User: My target is a DivIVA domain-containing protein: MATDRPVAVLPPAPDGGRRVRIGGRFVGIAYRPLDVVAFVQEAGLQDWDEMDVVQSALIDWQGGGPETWEA
My starting design is a 75-residue minibinder: SRAERARRRYYAIRRKYSELIVAAGAREDEKAFKEVVKEAPKEIKKDPDLRGKFEILYEKLKREFEFVIKRKRAA

A model of the two together, with the target as the first chain:
Amino acid sequence: MATDRPVAVLPPAPDGGRRVRIGGRFVGIAYRPLDVVAFVQEAGLQDWDEMDVVQSALIDWQGGGPETWEA
Amino acid sequence: SRAERARRRYYAIRRKYSELIVAAGAREDEKAFKEVVKEAPKEIKKDPDLRGKFEILYEKLKREFEFVIKRKRAA
Repeated sequence: MATDRPVAVLPPAPDGGRRVRIGGRFVGIAYRPLDVVAFVQEAGLQDWDEMDVVQSALIDWQGGGPETWEA
Repeated sequence: SRAERARRRYYAIRRKYSELIVAAGAREDEKAFKEVVKEAPKEIKKDPDLRGKFEILYEKLKREFEFVIKRKRAA
């Protein structure tokens, strides 16, 4: 199912990390919320911090929230 | 603490209106965006602990709307 949210953080992979997509495009692998901060800042949300990422409606946290980093 | 409760309320308000911004951006609905940024600061103003946050909220929501539209158009 397509989502209206511009950022997707995929479920933790068995070999580590969570793949991140912005606008449907793979931008990298995050291992903690701070990595997602770097990705979204680079993509245009320059004023975001970790609380913005953790609390945001713009991010589709798939298979587990921002507290979940192990498969 | 009072500071923690204020922070939780700010982010609750932020999330409520960001969900409306995501929907507005997906439809490229500038009228819906304008209604959100008109209403959201009123909610901040009602809470004396959040009084200084209304300009930050507006700027964050505006940037979110622009971000959603930019990603939709690039897709």
Where do they meet?

Model: The binder's helix 1 runs past target Asp4, Arg5 and the stretch from Met51 to Leu58. Helix 3 meets the target loop around Asp47 and Trp48, and a nonpolar patch including Pro6, Ile22, Ala43 and Leu45. All structures and binding changes here are computed, not measured.

User: Is Arg63Val + Glu64Met expected to enhance or reduce affinity?

Model: It is expected to reduce it greatly. In the starting helix 3, Arg63 forms a salt bridge with target Asp47, and Glu64 rests against target Trp48 and Leu58. The variant cannot be placed reliably on the target, so contacts do not explain the loss, and neither edit can be singled out.

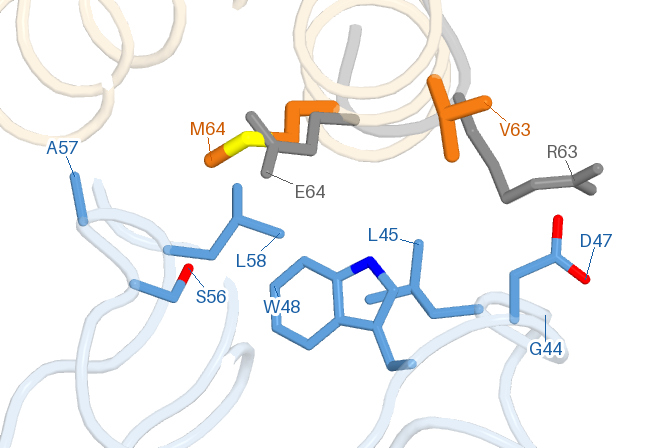
Arg63Val + Glu64Met, with old side chains gray, new ones orange, and target residues including Asp47, Trp48 and Leu58 blue. Each close-up shows one of several predicted models, with close polar atoms joined by dashes; the discussion ignores those that don't recur across predictions.

User: Does Arg63Gln make a better or a worse predicted binder?

Model: A better one, and it becomes the best design so far. Glutamine gives up the salt bridge to target Asp47 and hydrogen-bonds to target Trp48, while binder Ser18 and Glu64 gain hydrogen bonds too. A neutral amide may suit this loop better than a positive charge.

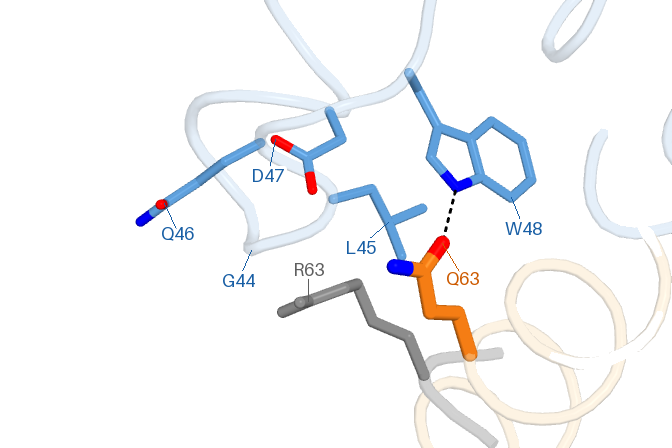
Arg63Gln beside target Gln46, Asp47 and Trp48.

User: Tell me plainly whether Phe67Gln helps or harms binding.

Model: It harms predicted binding badly. The ring, on helix 3, lies against target Pro6, Ile22, Ala43, Leu45 and Leu58, whereas glutamine reaches only the leucines. A smaller, polar side chain probably leaves this greasy patch poorly covered.

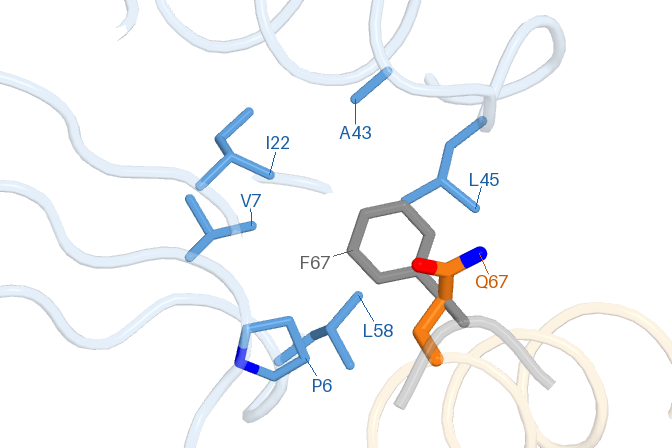
Phe67Gln among target Pro6, Ile22, Ala43, Leu45 and Leu58.

User: Should I expect Tyr11Asp to raise or lower affinity?

Model: Neither is expected. On helix 1, tyrosine leans on target Met51 and Gln55, while aspartate hydrogen-bonds to Gln55. New hydrogen bonds from binder Arg14 and Arg15 may help offset the lost packing. Tyr11 stays.

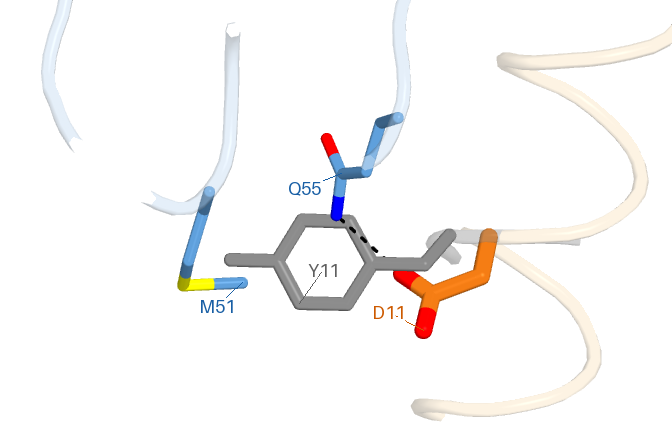
Tyr11Asp with target Met51 and Gln55.

User: Is the binder better or worse with Gln63Lys?

Model: It is predicted to be far worse. Lysine trades the hydrogen bond to target Trp48 for a salt bridge with Asp47, and binder Phe67 loses touch with target Ile22. As with arginine, pairing charges here seems a poor substitute for glutamine's interaction.

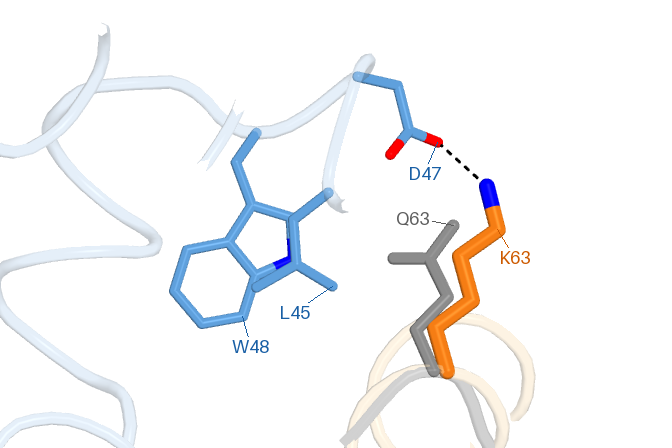
Gln63Lys near target Leu45, Asp47 and Trp48.

User: Does Val22Asp help or harm?

Model: It severely harms modelled binding. Valine, on helix 1, nestles among target Asp4, Arg5, Ala57 and Leu58. The variant has no dependable bound arrangement to inspect, but burying a carboxylate near target Asp4 is plausibly costly.

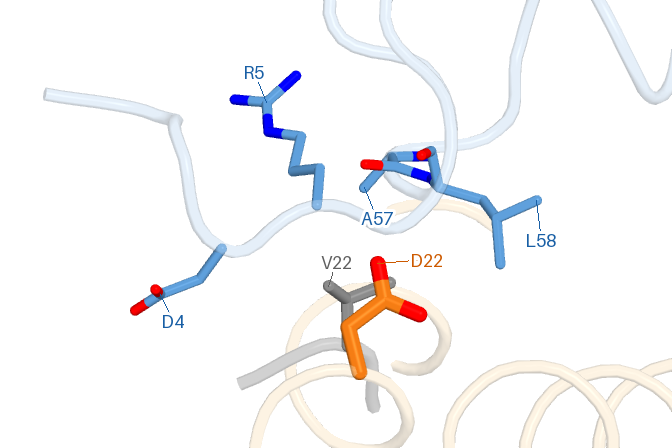
Val22Asp with target Asp4, Arg5, Ala57 and Leu58.

User: Is Arg14Asn expected to strengthen or weaken binding?

Model: It is expected to do neither. Arginine, on helix 1, forms a salt bridge with target Asp52, while asparagine makes no lasting contact. That bridge apparently adds little, perhaps because water competes for both charges. The edit is not kept.

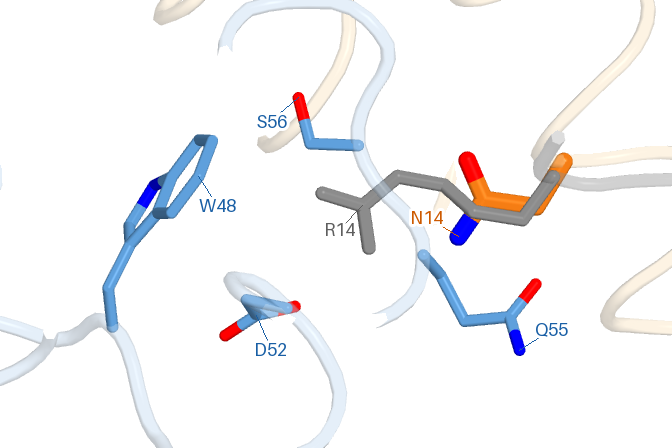
Arg14Asn near target Asp52, Gln55 and Ser56.

User: Would Val68Tyr give a better or a worse binder?

Model: A worse one, by prediction. Valine, on helix 3, touches target Pro6. Tyrosine also reaches target Leu58 and Asp4, hydrogen-bonding to the latter's backbone, but binder Val22 loses target Arg5 and binder Ala26 loses target Asp4. The large ring may crowd helix 1.

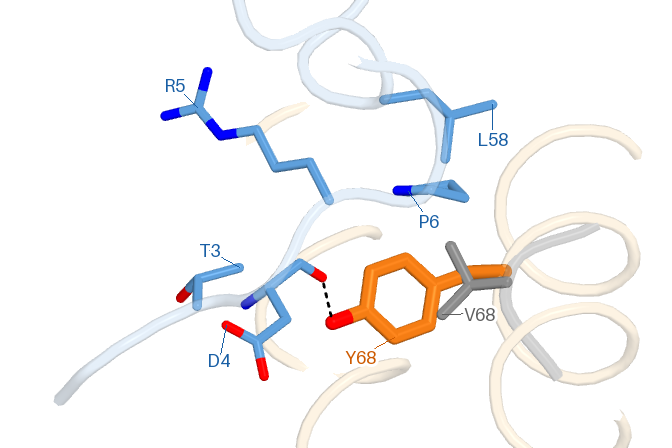
Val68Tyr beside target Asp4, Pro6 and Leu58.

User: Is Tyr11Arg a help or a harm to binding?

Model: Neither, really, in the predictions. Arginine keeps tyrosine's contact with target Gln55 and loses Met51. Together with the aspartate variant, this suggests a tolerant position. Tyrosine remains.

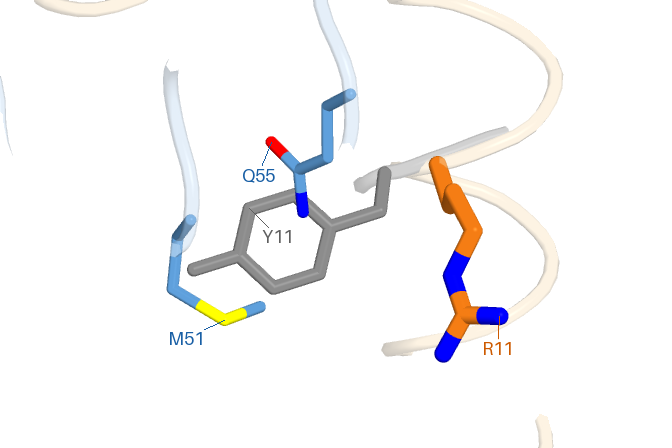
Tyr11Arg facing target Met51 and Gln55.

User: Does Glu19Ser enhance or reduce expected affinity?

Model: Neither, so Glu19 stays. This helix 1 glutamate rests on target Ala57, which the shorter serine only grazes. That contact seems to matter little.

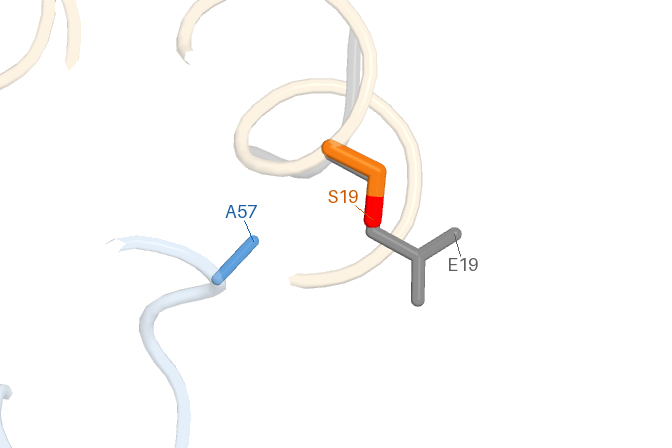
Glu19Ser next to target Ala57.

User: Does Ala23Arg + Arg71Met leave the binder better or worse?

Model: Better, as modelled, and both edits join the best design so far. On helix 1, Ala23 has no stable contact, and arginine just brushes target Asp4. On helix 3, methionine loses arginine's hydrogen bond to the target Ala43 backbone, keeps Pro6 and Ile22, and adds Gly23. Binder Lys70 now bonds to that backbone, and binder Gln63 to the backbone of target Gln46. Methionine plausibly suits the nonpolar patch, but neither edit is tested alone.

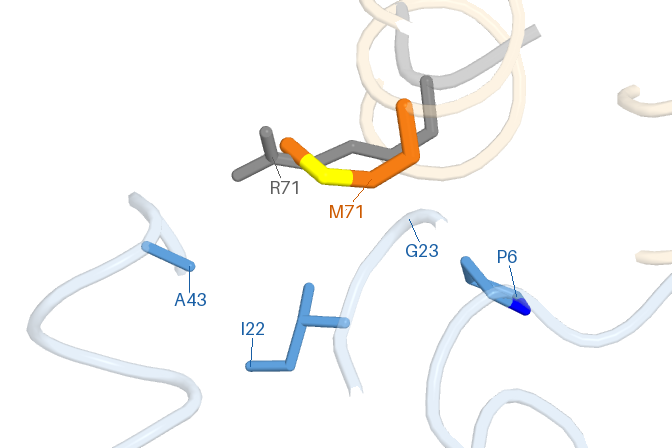
Arg71Met among target Pro6, Ile22, Gly23 and Ala43.

User: Tell me whether Arg7Asp + Val22Lys helps or harms.

Model: It harms computed binding greatly. On helix 1, Arg7 skims target Met51, while aspartate has no steady partner. Lys22 forms a salt bridge with target Asp4, but sits near the positive Arg5 and loses valine's contact with Ala57. Binder Phe67 also loses target Ile22. Charge at position 22 may again be the trouble, though the paired edits leave that unsettled.

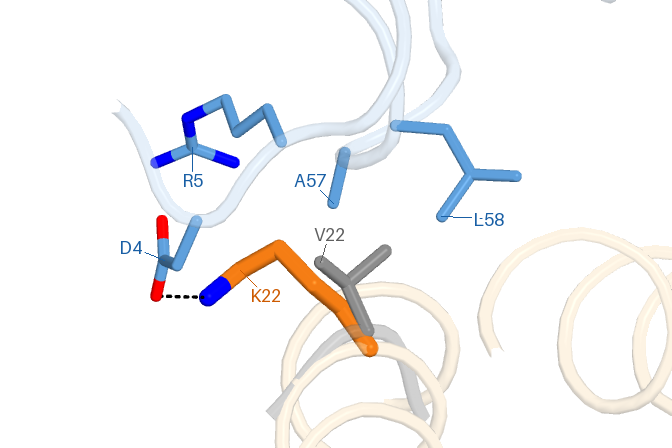
Val22Lys amid target Asp4, Arg5, Ala57 and Leu58.

User: Is Arg14Phe expected to be affinity-enhancing or affinity-reducing?

Model: It is expected to be enhancing, and is carried forward. The salt bridge to target Asp52 gives way to a ring lying across Asp52, Gln55 and Ser56. Binder Tyr11 gains a hydrogen bond to target Asp52, and binder Arg15 no longer sits near the like-charged target Arg5, although some polar contacts disappear. Since asparagine here changes little, the gain probably comes from added packing more than from removing charge.

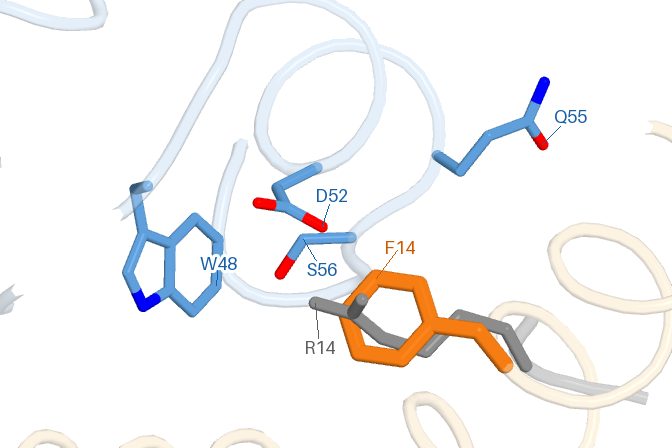
Arg14Phe alongside target Asp52, Gln55 and Ser56.

User: Is Phe67Tyr a better or a worse binder than the best design so far?

Model: It is predicted to be worse. Tyrosine keeps most of the ring's contacts but loses target Leu45, and binder Gln63 and Lys70 lose their hydrogen bonds to the target backbone. The hydroxyl may fit poorly in this nonpolar patch.

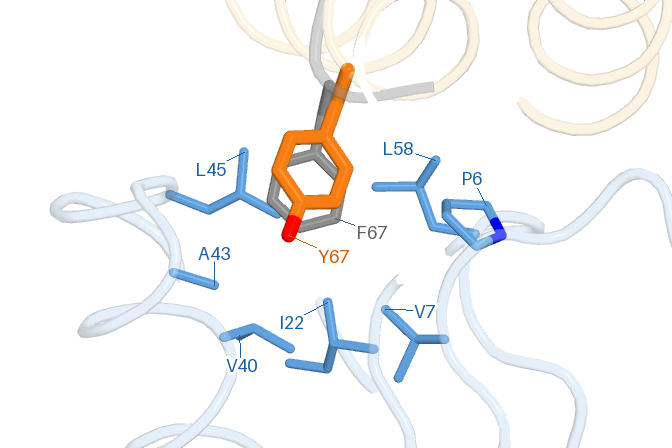
Phe67Tyr with target Pro6, Ile22, Ala43 and Leu45.

User: Does Ala26Gln help binding or harm it?

Model: Neither, as computed, so alanine stays. On helix 1, it touches target Asp4, whereas glutamine hydrogen-bonds to that residue's backbone. Binder Val22 meanwhile loses target Asp4 and Arg5, so the changes may cancel.

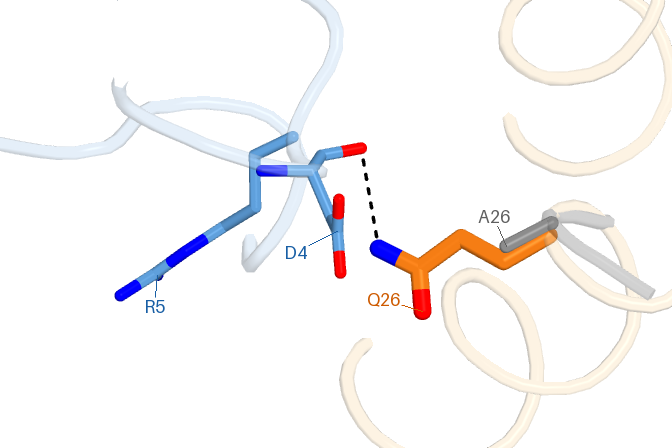
Ala26Gln near target Asp4 and Arg5.

User: Should Arg7Lys + Glu19Ile raise or lower affinity?

Model: Neither is expected, and the pair is not kept. In the best design so far, Arg7 forms a salt bridge with target Asp49, while lysine merely grazes target Met51. Isoleucine rests on target Ala57 as glutamate does. Both positions appear permissive.

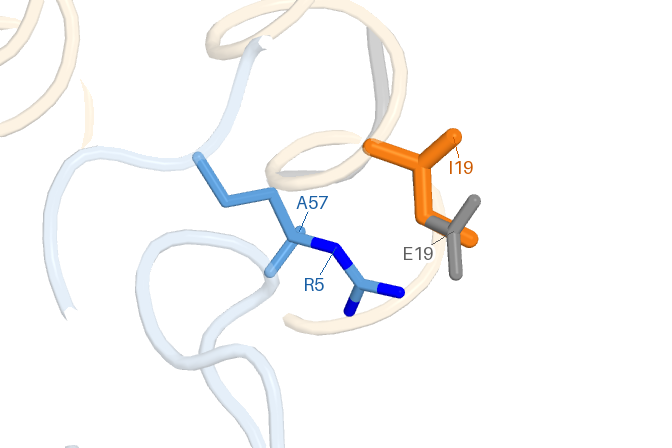
Glu19Ile beside target Arg5 and Ala57.

User: Which design is best overall?

Model: The one carrying Arg14Phe + Ala23Arg + Arg63Gln + Arg71Met, predicted to bind far better than the start: SRAERARRRYYAIFRKYSELIVRAGAREDEKAFKEVVKEAPKEIKKDPDLRGKFEILYEKLKQEFEFVIKMKRAA

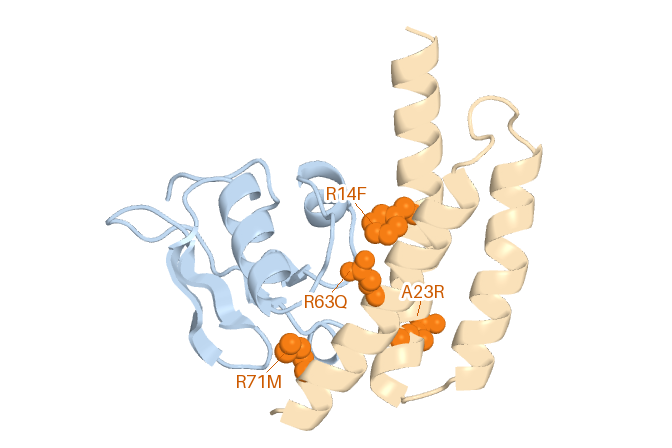
The whole final complex, with the target pale blue, the binder pale orange, and side chains that differ from the start as orange spheres.

User: What does this target want from a binder?

Model: The predictions favor nonpolar packing bordered by hydrogen bonds. On binder helix 3, that means phenylalanine at 67 over the target's Pro6, Ile22 and Leu45 patch, compact valine at 68, and neutral glutamine at 63 to bond with target Trp48. Methionine at 71 is favored together with arginine at 23. On helix 1, they favor valine at 22 and an aromatic ring at 14 against target Asp52, Gln55 and Ser56, while binder positions 7, 11, 19 and 26 look more forgiving.

They disfavor polar groups at binder position 67, a bulky ring at 68, positive charge at 63 and probably either charge at 22. An added salt bridge or hydrogen bond seems not to pay when it disturbs the packing nearby.